Shaping a nanobody against an EF-hand protein

The target is an EF-hand domain-containing protein from Osteoglossocephalai, or possibly one domain of it.

Target sequence: MPSNQNIQGGKAFGLLKDQQREKLEEINKEYLEDQKYSDEEDLAEKLDSFKNKYAEFDLNDQGEIDMMGLKRMMEKLGVPKTHLEMKKMISEVTGGSSDTINYRDFVKMMLGKRSAVLKLVMMFEDKANGASCKPDGPPPKRDIASLP

Starting nanobody: EVQLVESGGGLVQPGGSLRLSCAASGRTSTILYMAWFRQAPGQEREFVAGIILNVGITLYADSVRGRFTNSRDNSKNTLYLQMNSLRAEDTAVYYCAAADFVFLLLLPHPGAMDYWGQGTLVTVSS

Co-folded model of the target and the binder:
């Protein structure tokens, strides 16, 4: 049929997005068949939600969320972050093992299979970002949060 | 589809207490985070309190820390906000919100929420 080389960068991008989504669906099937997760409540529904949430990011050529994809999402949400903050966000999901977020690490975090570890990571990430166990009272607030 | 319905708002005197409830229904098994936001007239919607459901970690805006307590029942379908020592500046429409996923740095940001209730009015006046 017709050559698409010169016509539609948009069509080539759409095919890449479809292939990336299909790959996420294949990974979901692996989880659904994995005995380790056989007693997870509503697993199929959860995995579908995780796939859709993950795919809201601009994925790189490897189908992963890198610094640029994360930056674009923060800008879309109206909450731009510094480079250091975004490195910490990636580390939150990966545990520091990678500079990109792959889908398997995303699913592992979302399923809470490491809930004790996740709790510890959140506590350490909170301290590293300068947040603290704050006493009750009205401290000065650095709140750049905006309603969209 | 997730639906969030707030209740428990009303008129209360300064120093008084109220307890807000947020009932979640529908496809709730995928919700990771629930939070309360509030909006006073002419102001932007601001974060009040949140809870990460799977680990039970709670968060509070500095303006309410020590006065408000976020909690949920054992079913995980109802979020509560116990508001004590209320002040006139707490007057607002209070919204329940939920998200399927959120980064730690985005927990107080309304743009990161996937679902919103319609709100319940809290008025603190003499």
């Amino acid at each position: 049929m017709p050559s698409n080389q010169n016509i539609q960068g948009g069509k080539a991008f759409g095919l890449l997005k479809d292939q990336q989504r299909e790959k996420l669906e294949e990974i979901n099937k692996e989880y659904l068949e994995d005995q380790k997760y056989s007693d997870e409540e509503d697993l199929a529904e959860k995995l579908d939600s995780f796939k859709n949430k993950y795919a809201e990011f601009d994925l790189n050529d490897q189908g992963e969320i890198d610094m640029m994809g994360l930056k674009r999402m923060m800008e879309k949400l109206g909450v731009p972050k510094t480079h250091l903050e975004m490195k910490k966000m990636i580390s939150e999901v990966t545990g520091g093992s990678s500079d990109t977020i792959n889908y398997r690490d995303f699913v592992k975090m979302m399923l809470g299979k490491r809930s004790a570890v996740l709790k510890l990571v959140m506590m350490f990430e909170d301290k590293a970002n300068g947040a603290s166990c704050k006493p009750d009272g009205p401290p000065p607030k650095r709140d750049i949060a905006s309603l969209p | 589809e997730v639906q969030l319905v707030e209740s428990g708002g009303g008129l209360v005197q300064p120093g008084g207490s109220l307890r807000l409830s947020c009932a979640a229904s529908g496809r709730t098994s995928t919700i990771l985070y629930m939070a309360w936001f509030r909006q006073a007239p002419g102001q932007e919607r601001e974060f009040v309190a949140g809870i990460i459901l799977n680990v039970g970690i709670t968060l509070y805006a500095d303006s309410v820390r020590g006065r408000f307590t976020n909690s949920r029942d054992n079913s995980k379908n109802t979020l509560y906000l116990q508001m004590n020592s209320l002040r006139a500046e707490d007057t607002a429409v209070y919204y329940c919100a939920a998200a399927d996923f959120v980064f730690l740095l985005l927990l107080p940001h309304p743009g990161a929420m996937d679902y919103w209730g319609q709100g319940t009015l809290v008025t603190v006046s003499s």

Residues are numbered sequentially along each chain, without an antibody numbering scheme. All structures and binding effects here come from calculation, not experiment.

The nanobody sits against a largely helical surface. Its CDR3 loop lays Phe101, Phe103, Leu104, Leu105 and Leu106 against a methionine-rich stretch of the target, while its Asp114 forms a salt bridge with target Lys53. CDR1 lies along target Glu45 and Ser49, and CDR2 reaches target Lys119 and Met122. Each mutant is compared with the template, meaning the best design so far.

Problem: What does Leu104→His in CDR3 do?

Solution: The mutant is predicted to bind much more weakly. Leucine lies against target Glu92 and Met122, and its backbone hydrogen-bonds to Glu92. Histidine yields no reliable docking, which suggests that a polar ring is a poor substitute for this aliphatic side chain.

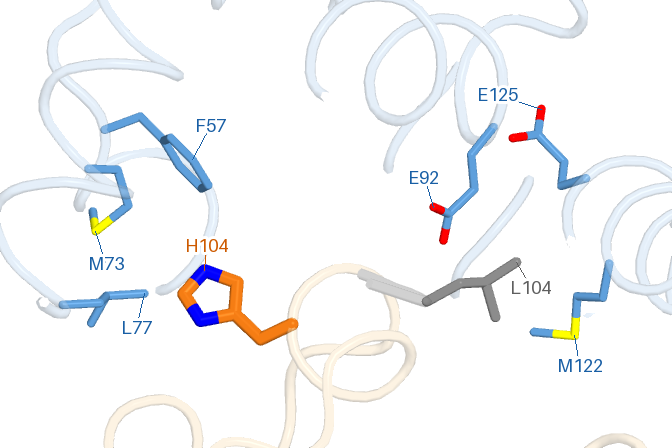
Leu104→His overlaid on the template's pose near target Glu92 and Met122, with the old side chain gray, the new one orange and target residues blue. In every panel, a dashed line is a polar contact in that particular model; some don't hold up in repeat predictions, and the text doesn't count them.

Problem: How does Gly111→Glu in CDR3 fare?

Solution: Predicted binding is about the same, so glycine stays. Glycine only grazes target Leu77. Glutamate brushes Leu77 and Val79 as the nanobody shifts, apparently finding no useful partner for its charge.

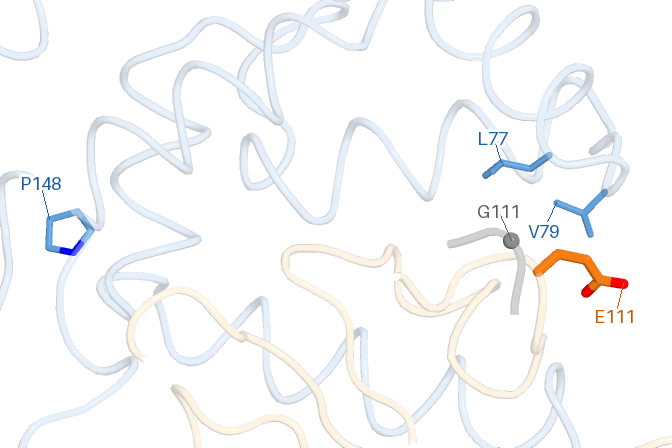
Gly111→Glu beside target Leu77 and Val79.

Problem: What about Gly111→Ala at the same position?

Solution: The calculation disfavors it. Glycine's light touch on target Leu77 gives way to a complex that cannot be modelled with confidence. The contacts do not explain this, and simple crowding is unlikely because the larger glutamate is tolerated.

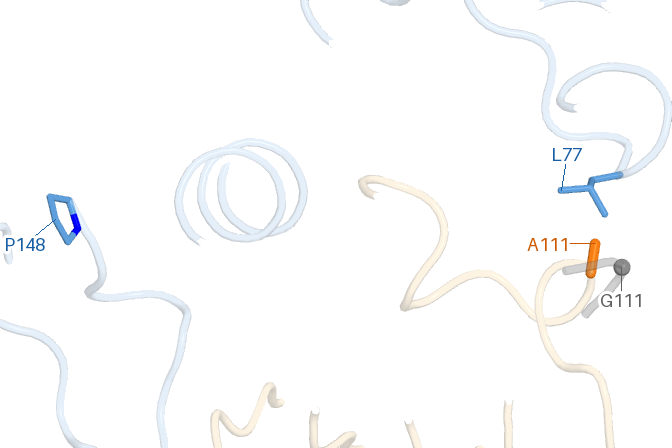
Gly111→Ala near target Leu77 and Pro148.

Problem: What follows from Leu105→Gly in CDR3?

Solution: Much weaker binding is predicted. Leucine rests against Glu85 and Met89 on a target helix, whereas the glycine mutant has no dependable placement. Removing the side chain probably sacrifices nonpolar contact and may also loosen the loop.

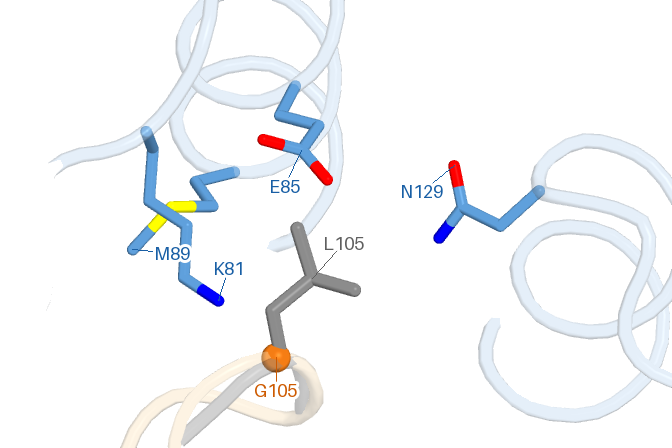
Leu105→Gly overlaid on the template's pose, with target Glu85 and Met89.

Problem: How is binding affected by Phe103→Asp in CDR3?

Solution: This replacement is strongly disfavored by the calculation. The ring nestles among target Phe57, Leu70, Met89, Val93 and Ile101, and with aspartate no convincing complex emerges. A short, charged side chain would leave this oily pocket unfilled and be costly to strip of water.

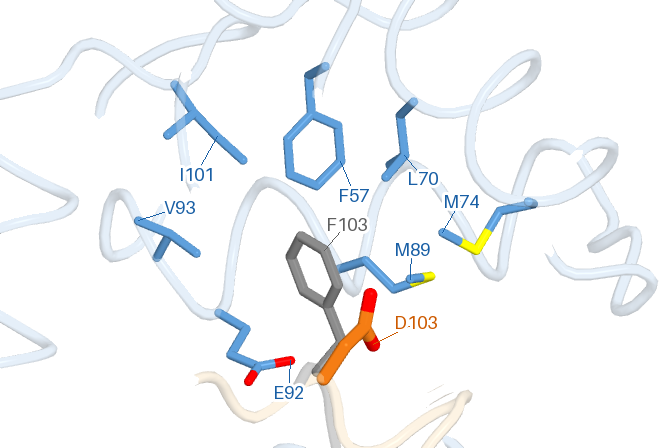
Phe103→Asp overlaid on the template's pose, among target Phe57, Leu70, Met89, Val93 and Ile101.

Problem: What happens with Leu32→Phe in CDR1?

Solution: The mutant is predicted to bind more tightly and becomes the template. Both side chains contact target Met110, but the nanobody resettles and its Phe103 gains contact with target Glu92. Aromatic rings pair well with methionine, so the broader surface may give a better fit.

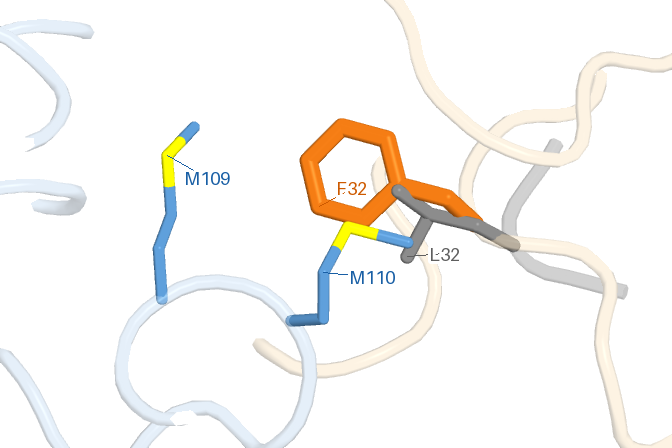
Leu32→Phe beside target Met109 and Met110.

Problem: What is the effect of Leu105→Glu in CDR3?

Solution: Binding is expected to be far weaker. In this template leucine touches target Lys81, Glu85 and Met89, but the glutamate mutant cannot be placed reliably. Its charge may be repelled by Glu85. Taken with the glycine result, this points to a need for nonpolar bulk.

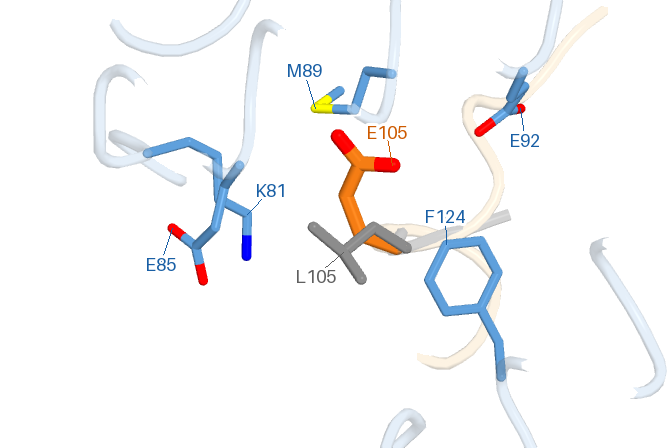
Leu105→Glu overlaid on the template's pose, near target Lys81, Glu85 and Met89.

Problem: How does Leu104→Val in CDR3 compare?

Solution: It is predicted to bind more weakly. Leucine here reaches target Glu92, Leu120, Val121 and Phe124. Valine keeps Val121 and Glu92, backbone hydrogen bond included, but loses Leu120 and Phe124. The shorter side chain seems to lack reach, although the shifted nanobody does bring its Thr30 against target Lys46.

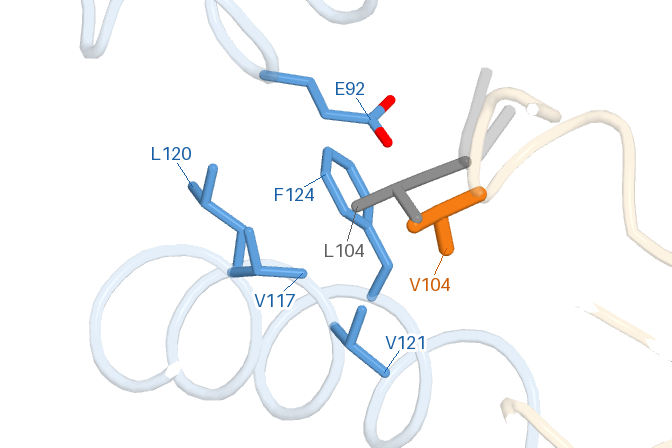
Leu104→Val with target Glu92, Leu120, Val121 and Phe124.

Problem: What comes of Asn54→Tyr in CDR2?

Solution: The calculation disfavors this mutant. Asparagine hydrogen-bonds to the backbone of target Met109 and Met110. Tyrosine gives up those bonds and leans on Gly112 in a target loop, while the nanobody moves and its Pro108 meets target Ile144 and Leu147. The large ring may fit this spot awkwardly.

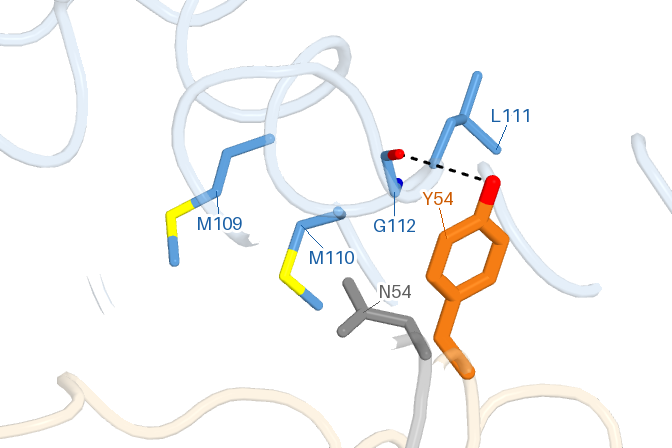
Asn54→Tyr near target Met109, Met110 and Gly112.

Problem: What does Arg27→Tyr in CDR1 do?

Solution: Weaker binding is predicted. Arginine forms salt bridges with Glu45 and Asp48 on a target helix, whereas tyrosine merely skims Glu45. In the altered pose, binder Thr30 gains target Lys46 and binder Phe103 loses target Glu92. The missing positive charge is the likely cause.

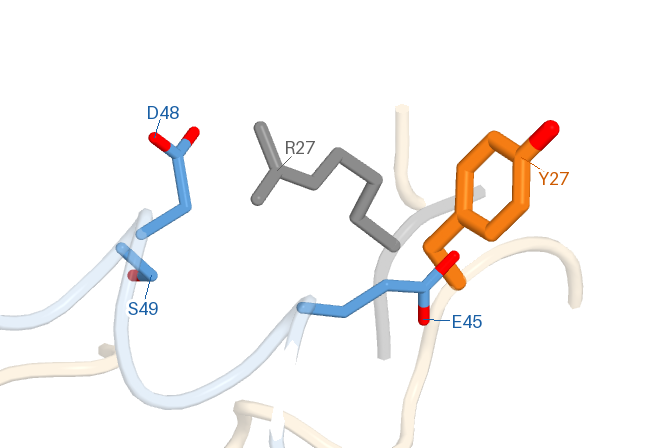
Arg27→Tyr facing target Glu45 and Asp48.

Problem: And Arg27→Asn?

Solution: This mutant is also predicted to bind more weakly. Asparagine makes only faint contact with target Glu45, the salt bridges vanish, and binder Phe103 again leaves target Glu92. Similar results from a large and a small neutral residue suggest that this acidic patch prefers a long, positive side chain.

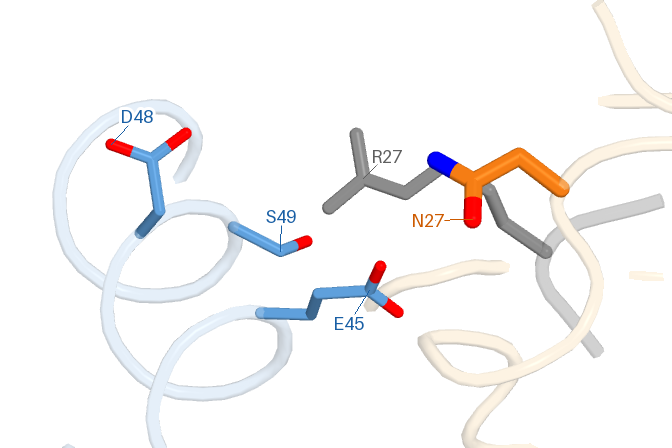
Arg27→Asn with target Glu45, Asp48 and Ser49.

Problem: How does Thr58→Asp in CDR2 fare?

Solution: The calculation finds little difference, and threonine is kept. It only brushes target Ser132, Cys133, Lys134 and Asp136. Aspartate holds no lasting contact as the binder shifts, so this position appears to be peripheral.

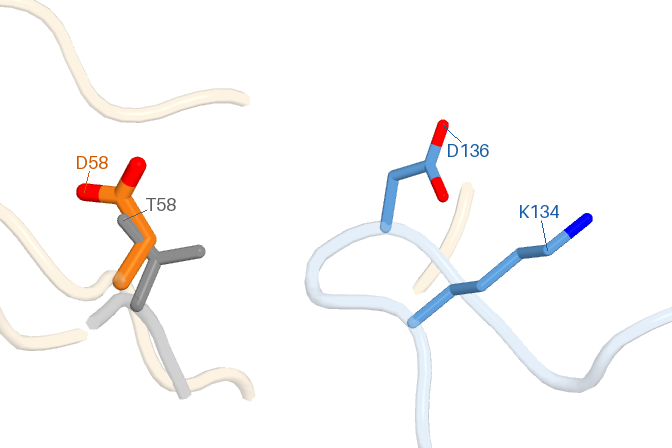
Thr58→Asp near target Lys134 and Asp136.

Problem: What happens with Pro108→Asp in CDR3?

Solution: The calculation favors it, and it joins Phe32 in the template. Proline just grazes target Asn129, and aspartate has no steady partner. The binder repositions, however, bringing its Leu59 against target Met122 and its Leu104 against target Leu118 and Met122. The benefit is probably indirect, perhaps from freeing the loop's backbone.

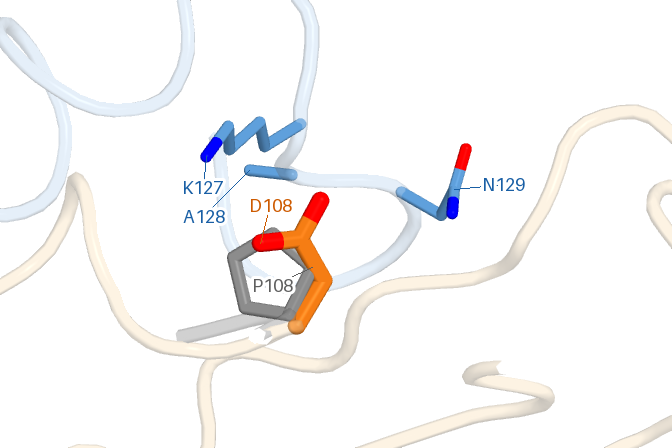
Pro108→Asp near target Lys127, Ala128 and Asn129.

Problem: What is the effect of Leu107→Ile in CDR3?

Solution: Tighter binding is predicted, and the replacement is carried forward. Leucine touches target Met122, while isoleucine makes no persistent contact. Elsewhere, binder Phe32 gains target Met109. Branching nearer the backbone may help shape the loop, but the contacts alone do not settle the reason.

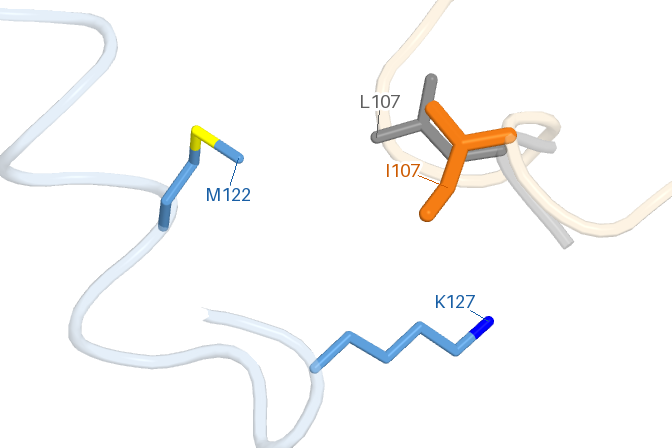
Leu107→Ile with target Met122 and Lys127.

Problem: How does Thr30→Ser in CDR1 compare?

Solution: Predicted binding hardly changes, so threonine remains. It lies against target Glu45 and Ser49, whereas serine contacts Lys46 and hydrogen-bonds to Ser49. A shift also brings binder Phe103 to target Met74. Either small hydroxyl side chain seems to suit this polar surface.

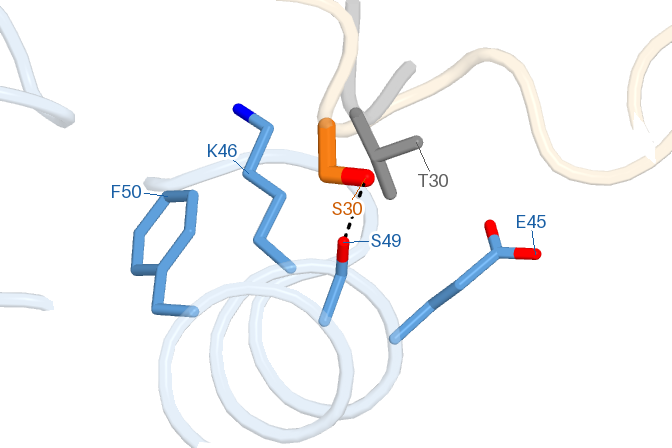
Thr30→Ser beside target Glu45, Lys46 and Ser49.

Problem: What follows from Leu104→Pro in CDR3?

Solution: The mutant is predicted to bind far more weakly. In a changed pose, proline keeps contact with target Glu92, Leu118 and Met122 and trades Val121 for Met109, but the backbone hydrogen bond to Glu92 disappears. Proline has no amide hydrogen to donate and restricts the loop, either of which could explain the loss.

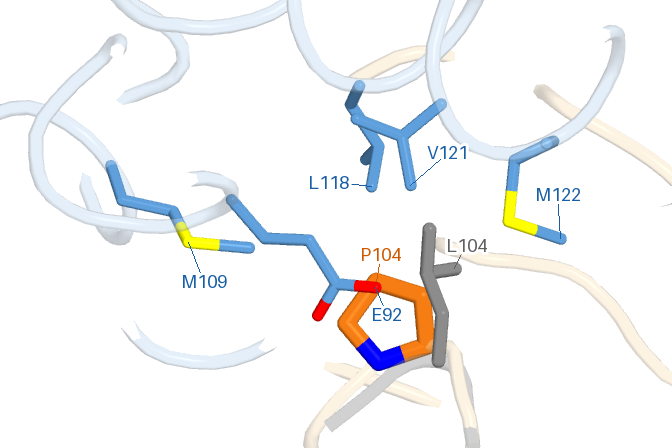
Leu104→Pro among target Glu92, Met109, Leu118, Val121 and Met122.

Problem: What does Gly111→Asp in CDR3 do?

Solution: The calculation rates it about level with the template, which keeps glycine. Both residues only skim target Leu77, and binder Phe32 loses target Met109 as the complex adjusts. Like glutamate, aspartate appears to be tolerated at this edge without adding anything.

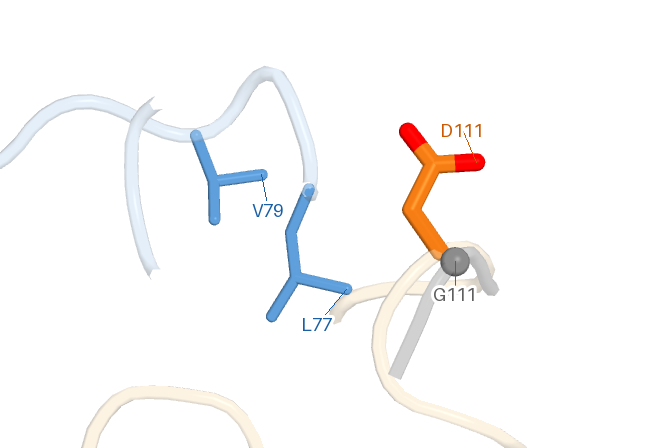
Gly111→Asp beside target Leu77 and Val79.

Problem: What comes of Asn54→Leu in CDR2?

Solution: This mutant is predicted to bind more tightly and becomes the template. Leucine keeps asparagine's contact with target Gly112 but drops the hydrogen bonds to the backbone of target Met109 and Met110. Binder Phe32 loses target Met109, binder Leu106 loses target Val79, and binder Asp114 comes near the like charge of target Glu56. These changes do not explain the gain. Leucine may be easier to bury than asparagine and easier to fit than tyrosine, though tyrosine was tried on an earlier template.

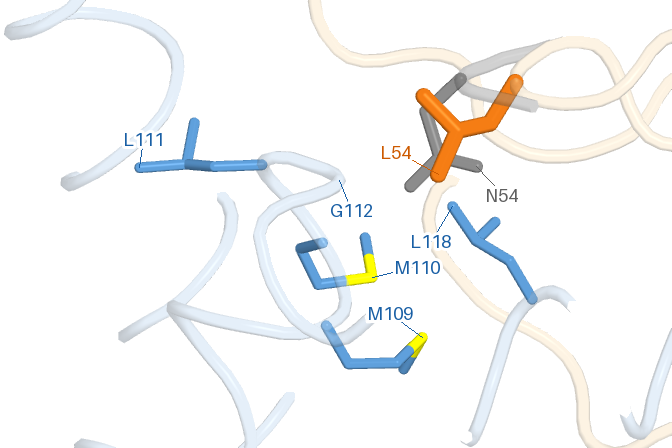
Asn54→Leu with target Met109, Met110, Gly112 and Leu118.

The best design overall carries Leu32→Phe + Asn54→Leu + Leu107→Ile + Pro108→Asp. It is predicted to bind much more tightly than the starting nanobody, and its interface is modelled with confidence.

Final nanobody: EVQLVESGGGLVQPGGSLRLSCAASGRTSTIFYMAWFRQAPGQEREFVAGIILLVGITLYADSVRGRFTNSRDNSKNTLYLQMNSLRAEDTAVYYCAAADFVFLLLIDHPGAMDYWGQGTLVTVSS

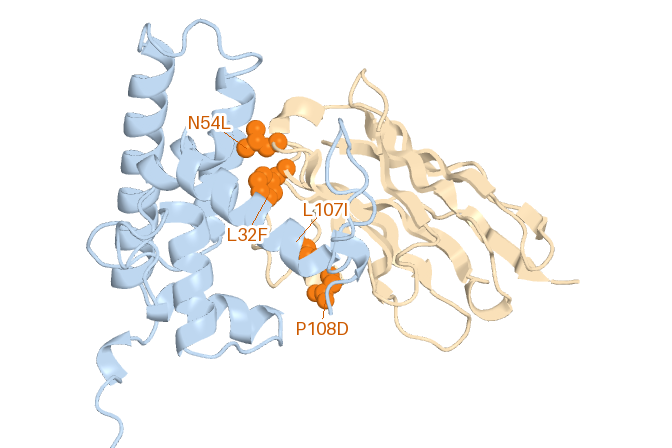
The whole final complex, with the target pale blue, the binder pale orange and side chains that differ from the start shown as orange spheres.

For this target, the predictions favor a hydrophobic CDR3 core. Binder Phe103 fills the pocket formed by target Phe57, Leu70, Met89 and Ile101, and binder Leu105 covers target Glu85 and Met89. Position 104 does best with leucine, which combines nonpolar reach with a backbone hydrogen bond to target Glu92. Binder Phe101 and Leu106 extend this surface, although neither is tested by replacement.

Around that core, the calculation favors binder Arg27 facing target Glu45 and Asp48, binder Phe32 against target Met110, and binder Leu54 beside target Gly112. Isoleucine at binder position 107 and aspartate at 108 seem to help indirectly, while positions 30 and 58 tolerate the small polar residues tried. The predictions argue against acidic residues at binder positions 103 and 105, glycine at 105, histidine, valine or proline at 104, losing the charge at 27, tyrosine at 54 and alanine at 111.